# Side-chain changes in a minibinder against GDP-mannose pyrophosphatase

Target, a bacterial GDP-mannose pyrophosphatase: MSAKIENVKKELLSNNWYVLHKYTFDLKRKDGGSVQQMREVYDRGNGATILLYNRAKGTVVLTNQFRMPTYVNGNDSGMLLEACAGLLDADSPEQCARREAVEETGFQVGDVKKIFEAYMSPAA

Starting design, a 92-residue minibinder: GDADIIALYPSFKNASPEESASEAVGSSGEEGDKEAIEARAKAVMAQIKDQDDEVKEVFRNLYKVLKNTKPGEPPVVEENEEYNTLTIKLKQ

Here is the predicted structure of the unmutated complex.
Amino acid sequence: MSAKIENVKKELLSNNWYVLHKYTFDLKRKDGGSVQQMREVYDRGNGATILLYNRAKGTVVLTNQFRMPTYVNGNDSGMLLEACAGLLDADSPEQCARREAVEETGFQVGDVKKIFEAYMSPAA
Amino acid sequence: GDADIIALYPSFKNASPEESASEAVGSSGEEGDKEAIEARAKAVMAQIKDQDDEVKEVFRNLYKVLKNTKPGEPPVVEENEEYNTLTIKLKQ
């Protein structure tokens, strides 16, 4: 029997660019006891990552971003090559891809092909 | 003129609170995270496997370029400081 949680409480910790909530809940243990636990969870909404490929030139466009977590974990420059990405907000994935491509790279996108869909890890 | 730039996009969804709770119960720190990552990777690879040959070739060539190139030395053909982008040649 998996553990059971009860009495879930949700508290807003931050609401800037990303929403951070604290969830407090009781975890029932197998020995009959109950222990209160807390988890902080980012609620970022759905998003899309976009790889821009130019068929005629055989090139792709990547962004070069500073990412503090990589710097803290041993990437001395803190710079990371990434595909363009953004939150869907109210847009469809295709609309998001076109918007973010123009905003982040300046390229006008022709075709948009969906490659895969995945859940982001819930463990933050 | 030449071919339009295409976007090859994966999309990501946040897990629902209910799904997050279930995964948290099944997760035990580092080992739980590794198992969740592996399951997610398998699901992603299955979707890529079904893509047409052009898409698979793009990802294969990108992986080869990045794997075989020392950090900071990918075959960059253009840098754009306004957007902080690098344009990388996958072949020829």
């Amino acid at each position: 029997m998996s553990a059971k949680i009860e009495n879930v409480k949700k508290e807003l910790l931050s609401n800037n660019w990303y929403v951070l909530h604290k969830y407090t809940f009781d975890l029932k243990r197998k020995d009959g006891g109950s222990v209160q636990q807390m988890r902080e969870v980012y609620d970022r909404g759905n998003g899309a990552t976009i790889l821009l490929y130019n068929r005629a030139k055989g090139t792709v466009v990547l962004t070069n971003q500073f990412r503090m977590p990589t710097y803290v974990n041993g990437n001395d420059s803190g710079m990371l090559l990434e595909a363009c990405a953004g939150l869907l907000d109210a847009d469809s994935p295709e609309q998001c891809a076109r918007r973010e491509a123009v905003e982040e790279t300046g390229f006008q996108v022709g075709d948009v092909k969906k490659i895969f869909e995945a859940y982001m890890s819930p463990a933050a | 003129g030449d071919a339009d730039i295409i976007a090859l996009y994966p999309s990501f969804k946040n897990a629902s609170p209910e799904e997050s709770a279930s995964e948290a119960v099944g997760s035990s720190g580092e080992e739980g995270d590794k198992e969740a990552i592996e399951a997610r990777a398998k699901a992603v690879m299955a979707q890529i496997k079904d893509q047409d040959d052009e898409v698979k070739e793009v990802f294969r060539n990108l992986y080869k370029v990045l794997k075989n190139t020392k950090p900071g030395e990918p075959p960059v053909v253009e840098e754009n400081e306004e957007y902080n982008t690098l344009t990388i040649k996958l072949k020829q």

The site consists largely of β-strands and neighbouring loops. The binder's last strand pairs with the target backbone from Gly58 to Asn64, while its helices cover the target's nonpolar Leu51, Tyr53, Ile115 and Phe116. Nearby, target Arg55 and Lys113 form salt bridges with the binder.

All structures and outcomes here come from computer modelling, not from an assay. Each mutant is compared with the working design, the best sequence up to that point.

## P10R

Binder Pro10, in a loop between strands, only grazes target Ala48 and Phe116. P10R is predicted to enhance affinity and is carried forward.

Arg10 rests against target Phe116 and makes a main-chain hydrogen bond with target Thr49, while binder Asp4 gains one with target Arg55. The benefit may come from better seating of this stretch of backbone more than from the added charge.

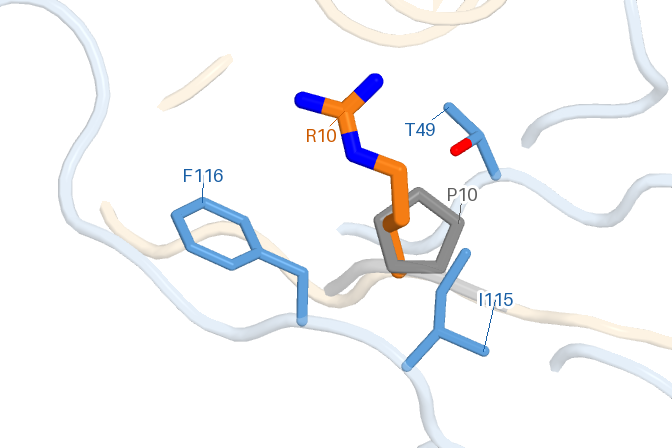
P10R, with the old side chain in gray, the new one in orange, and target Thr49, Ile115 and Phe116 in blue. Dashes in these pictures mark polar contacts in a single prediction; only those that persist from model to model count as bonds in the text.

## Q47F

Gln47, in the binder's second helix, lies against target Phe116. With Q47F, the binder is expected to bind about as tightly as the working design, so glutamine stays.

The ring keeps that contact and reaches target Ala118, but the extra nonpolar surface apparently adds little.

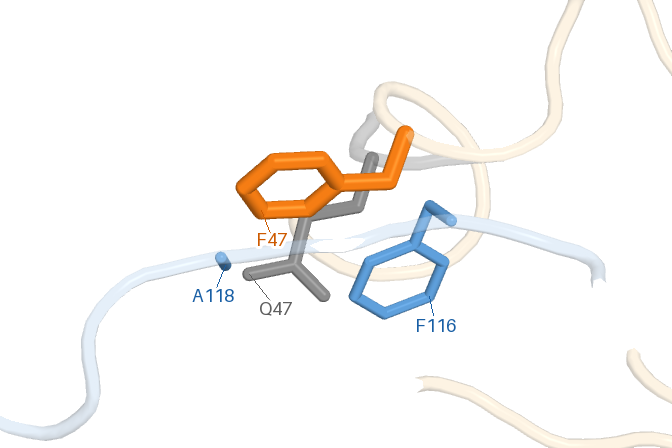
Q47F beside target Phe116 and Ala118.

## V25L

The binder's loop residue Val25 touches target Leu62 and Glu82. Modelled against the target, V25L shows essentially no change in affinity and is set aside.

Leucine meets the same partners, suggesting that valine already supplies what this patch can use.

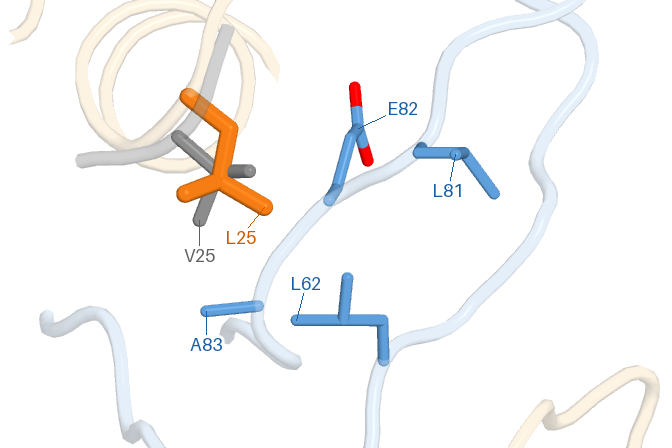
V25L near target Leu62, Leu81, Glu82 and Ala83.

## V25Y and Q47V

This mutant replaces both binder Val25, next to target Leu62 and Glu82, and binder Gln47, next to target Phe116. Affinity is predicted to stay put, and neither change is kept.

Tyr25 shifts to target Leu51 and Ala83, while Val47 retains glutamine's partner. Both positions seem tolerant, although opposing effects could be cancelling.

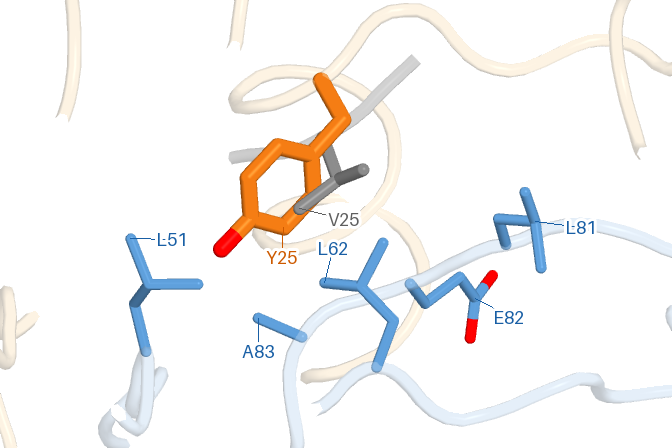
V25Y among target Leu51, Leu62, Glu82 and Ala83.

## S20M

Ser20, in the binder's first helix, scarcely reaches target Thr49. The prediction classes S20M as affinity-enhancing, and it joins the working design.

Met20 lies over target Gly47. Glycine leaves a strand's surface uncovered, and a long, flexible, nonpolar side chain plausibly fills space that serine cannot.

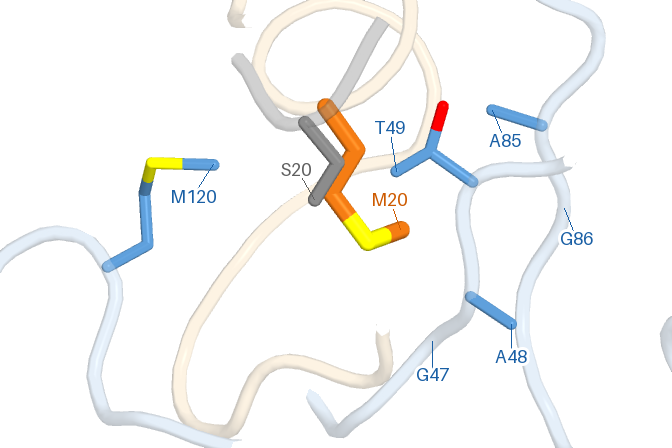
S20M with target Gly47, Ala48, Thr49 and Ala85.

## S11V and A24L

Ser11, in the binder's second strand, touches target Pro93 and pairs with the backbone of Phe116 and Ala118. The binder's loop residue Ala24 has no lasting contact. The double mutant is expected to bind more tightly than the working design, and both changes are kept.

Val11 preserves serine's contacts and adds target Lys114 and Glu117, while Leu24 reaches target Thr49, Ile115 and Phe116. Valine suits a strand and leucine can cover a nonpolar patch, so either or both may be responsible.

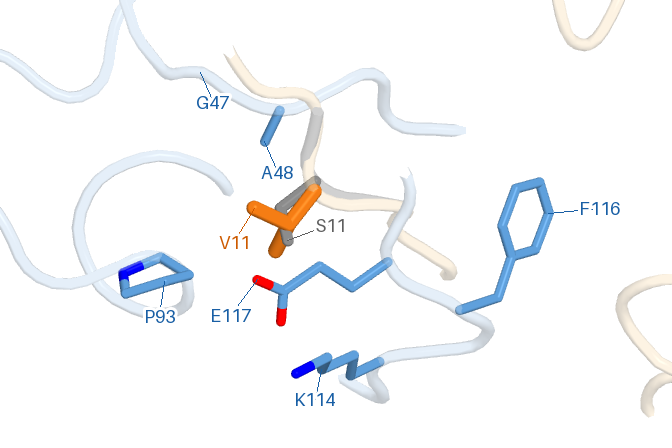
S11V among target Pro93, Lys114, Phe116 and Glu117.

## T85Q

Thr85, in the binder's last strand, sits against target Val61 and Thr105. T85Q gives a computed loss in affinity, so threonine remains.

Glutamine has the same partners, so the local contacts do not explain the loss. Threonine's β-branched shape may support the strand better.

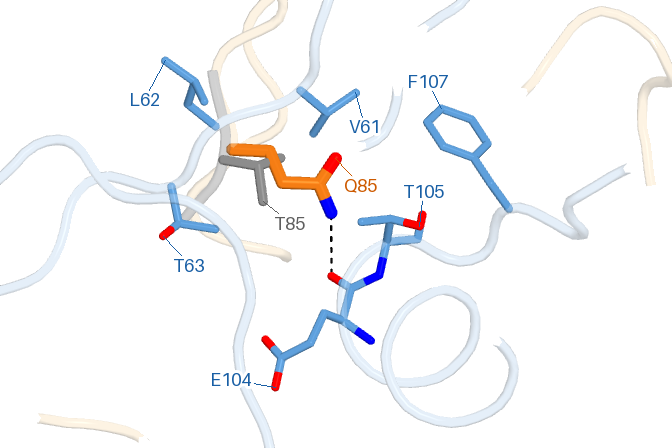
T85Q near target Val61, Thr63 and Thr105.

## E19A

Glu19, in the binder's first helix, forms a salt bridge with target Arg44. With E19A, affinity is predicted to decrease, and the change is dropped.

Alanine has no persistent contact with the target. Because it suits a helix well, the missing charge pair is the likelier cause.

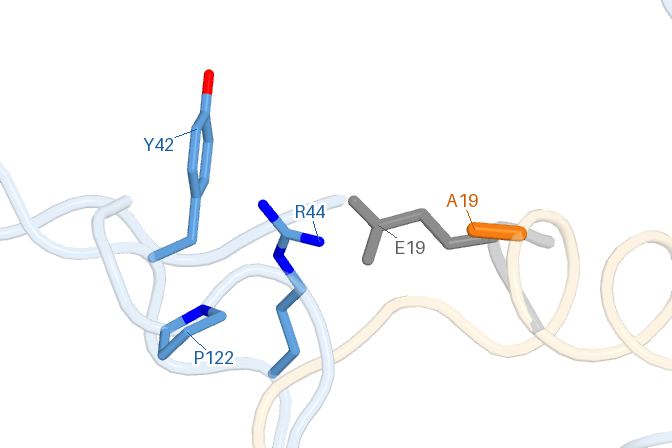
E19A with target Tyr42, Arg44 and Pro122.

## E23W

Glu23, also in the binder's first helix, has no regular partner on the target. E23W is predicted to reduce affinity and is not kept.

Tryptophan reaches target Phe116 and Met120, but binder Leu24 loses its hold on that phenylalanine. The bulky ring may displace a neighbour that fits better.

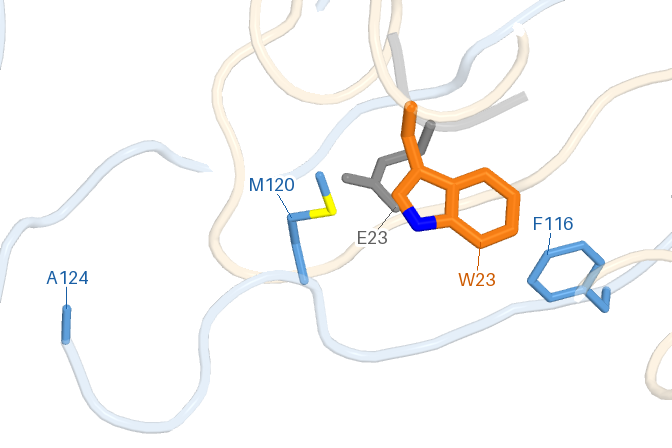
E23W beside target Phe116, Met120 and Ala124.

## L8V

Leu8, in the binder's first strand, pairs with the backbone of target Leu51 and leans on target Lys113 and Ile115. The L8V mutant is expected to bind less tightly than the working design, which keeps leucine.

Valine preserves the pairing but no longer reaches target Lys113. Side-chain length seems to matter more here than valine's preference for strands.

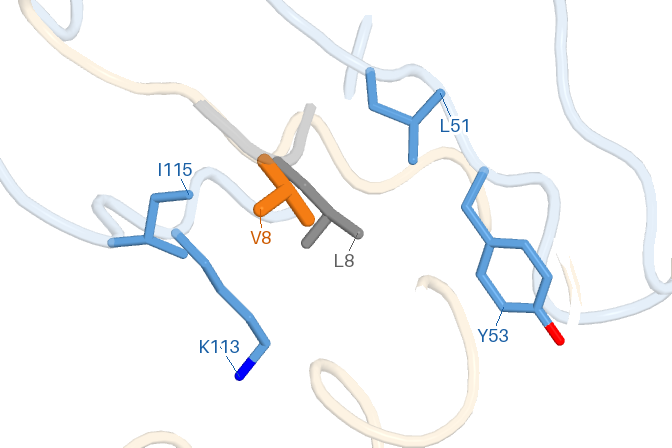
L8V among target Leu51, Tyr53, Lys113 and Ile115.

## E54Q

Glu54, in the binder's third helix, touches target Tyr53 and forms a salt bridge with target Arg55. In the model, E54Q loses affinity, and it is set aside.

Gln54 only brushes those residues. Since glutamine is nearly the same size as glutamate, the negative charge probably holds this contact together.

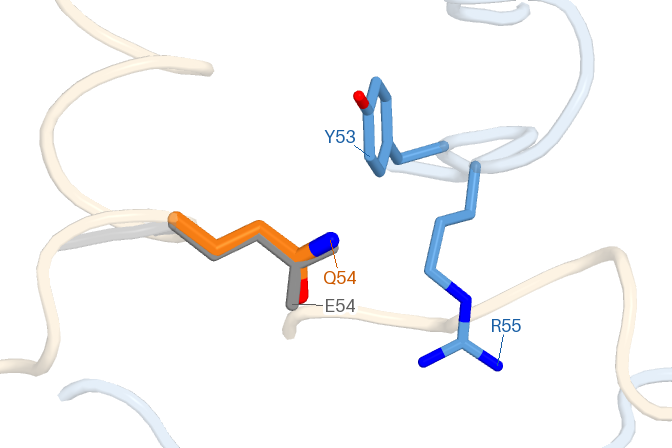
E54Q beside target Tyr53 and Arg55.

## D4L and T85Y

The binder's loop residue Asp4 bonds to the backbone of target Arg55 and touches Ala56 beside it. Binder Thr85 meets target Val61 and Thr105. With both replaced, affinity is predicted to fall sharply, and neither change is kept.

Leu4 retains the backbone bond and leans on target Arg55, while Tyr85 adds target Phe107. However, binder Ile5 and Ala7 both lose target Val109, suggesting a disturbed first strand. Removing a negative charge near arginine or losing threonine's branching could each contribute, and this mutant cannot separate them.

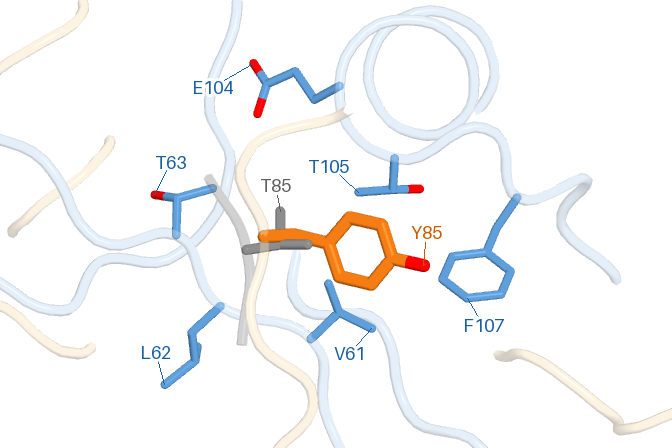
T85Y with target Val61, Thr105 and Phe107.

## A7L and F59L

Ala7, in the binder's first strand, fits against target Val109 and Val112 and pairs with the backbone of Asp111 and Lys113. Phe59, in the binder's third helix, covers target Leu51 and Ile115. The prediction marks this pair as affinity-reducing, so both changes are dropped.

Leu7 reaches target Ile50 and Ala97 but gives up Val109 and the bond to Asp111. Leu59 hardly reaches the ring's former partners. Crowding at position 7, thinner packing at 59, or both could account for the loss.

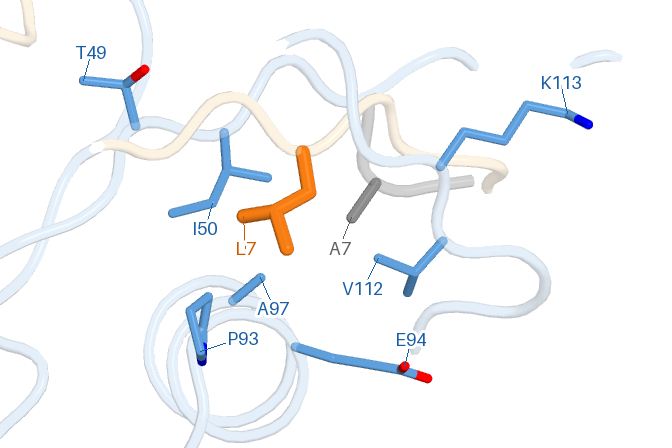
A7L, with the old binder laid onto the new pose, near target Ile50, Ala97, Val112 and Lys113.

## Q47K and L86I

Binder Gln47 contacts target Phe116. Leu86, in the binder's last strand, pairs with the backbone of target Leu62 and touches target Leu81. This mutant is expected to bind about as tightly as the working design, which stays as it is.

Lys47 and Ile86 both preserve those contacts, which probably explains why so little changes.

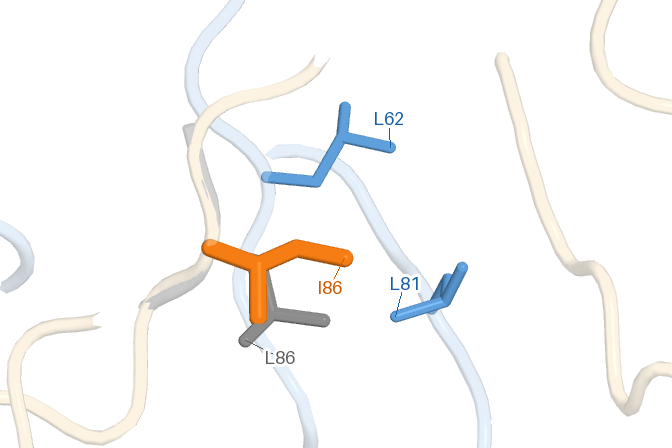
L86I beside target Leu62 and Leu81.

## R10P

Binder Arg10 now touches target Thr49 and Phe116 and bonds to the target backbone at Thr49 and Ala118. Restoring the original proline yields a computed gain in affinity, and R10P is carried forward.

Pro10 keeps the main-chain bond with target Thr49, which proline can accept through its carbonyl, and nestles against target Thr49, Ile115 and Phe116. In the starting design it made only glancing contact. The intervening changes at 11, 20 and 24 may have seated the loop so that the ring now fits: the preferred residue can depend on its surroundings.

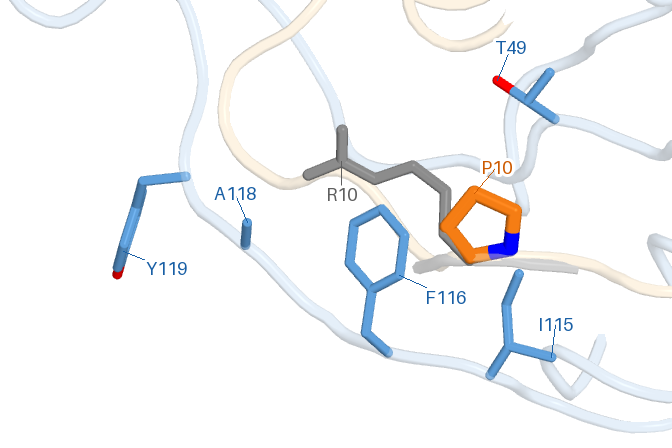
R10P among target Thr49, Ile115, Phe116 and Ala118.

## I48L and F59V

Ile48, in the binder's second helix, lies on target Ile115 and Phe116, and binder Phe59 on target Leu51 and Ile115. With these changes, predicted affinity holds about steady, and neither is adopted.

Leu48 keeps the same partners, whereas Val59 has no lasting contact. The ring at 59 thus seems dispensable here. This hints that A7L caused the loss seen with A7L and F59L, although it is not tested alone.

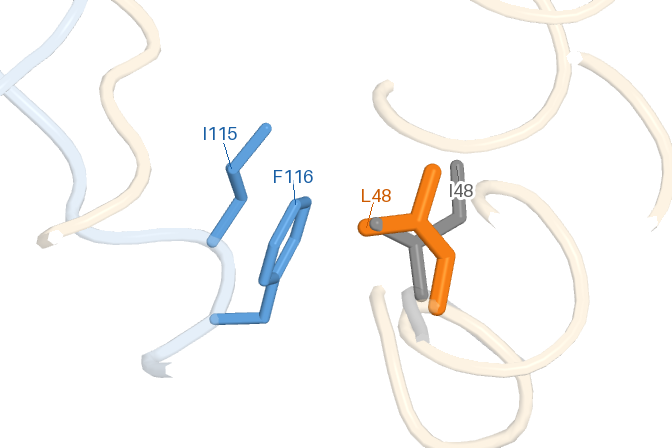
I48L beside target Ile115 and Phe116.

## M20Y

Binder Met20 now covers target Gly47, Ala48 and Ala85, and its backbone bonds to target Thr49. M20Y is predicted to lower affinity, so methionine stays.

Tyrosine retains these contacts, reaches target Gly86 and Met120, and hydrogen-bonds to that glycine's backbone. Meanwhile, binder Asn14 loses contact with target Arg44 and Tyr119. The rigid ring may gain its contacts at the expense of the adjoining strand.

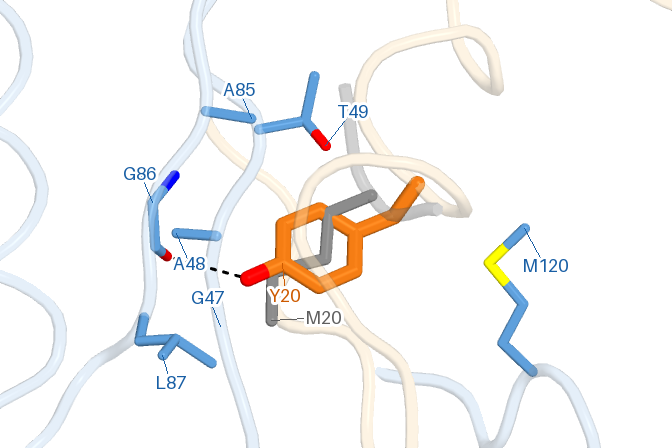
M20Y with target Gly47, Ala48, Ala85, Gly86 and Met120.

## The resulting design: S11V, S20M and A24L

The best design carries S11V, S20M and A24L, with proline back at position 10. It is predicted to bind far better than the start, and its interface is modelled with confidence.

Final sequence: GDADIIALYPVFKNASPEEMASELVGSSGEEGDKEAIEARAKAVMAQIKDQDDEVKEVFRNLYKVLKNTKPGEPPVVEENEEYNTLTIKLKQ

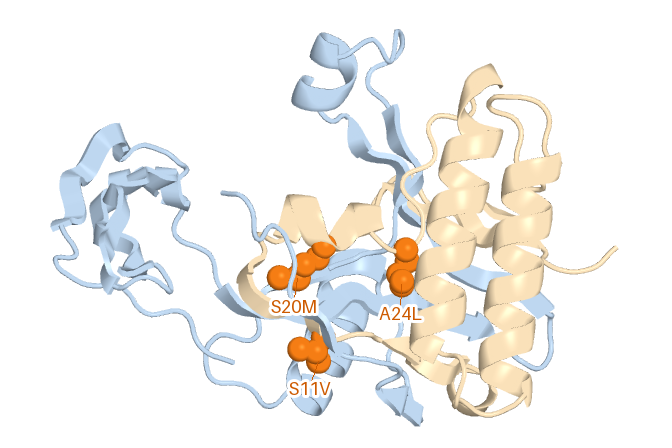
The whole final complex, with the target in pale blue, the binder in pale orange, and side chains that differ from the start as orange spheres.

## What this target wants from a binder

The predictions favor an interface built on backbone pairing, through binder residues 4 to 15 and 84 to 90, and reinforced by nonpolar side chains that fit the available space. On the binder, they favor leucine's reach at 8, flexible methionine at 20, threonine at 85, and Val11 with Leu24, tested only together. In that setting, proline is preferred to arginine at 10. Glutamates at 19 and 54 are favored opposite target Arg44 and Arg55.

Binder positions 25, 47, 48 and 86 tolerate the replacements tried without predicted benefit, and 59 may also be forgiving. The predictions disfavor neutralizing Glu19 or Glu54, shortening Leu8, and placing large aromatic rings at 20 or 23. Evidence from paired changes also argues for caution with leucine at 4 or 7 and tyrosine at 85. On this surface, added bulk appears to help only when neighbouring contacts and strand pairing are largely preserved.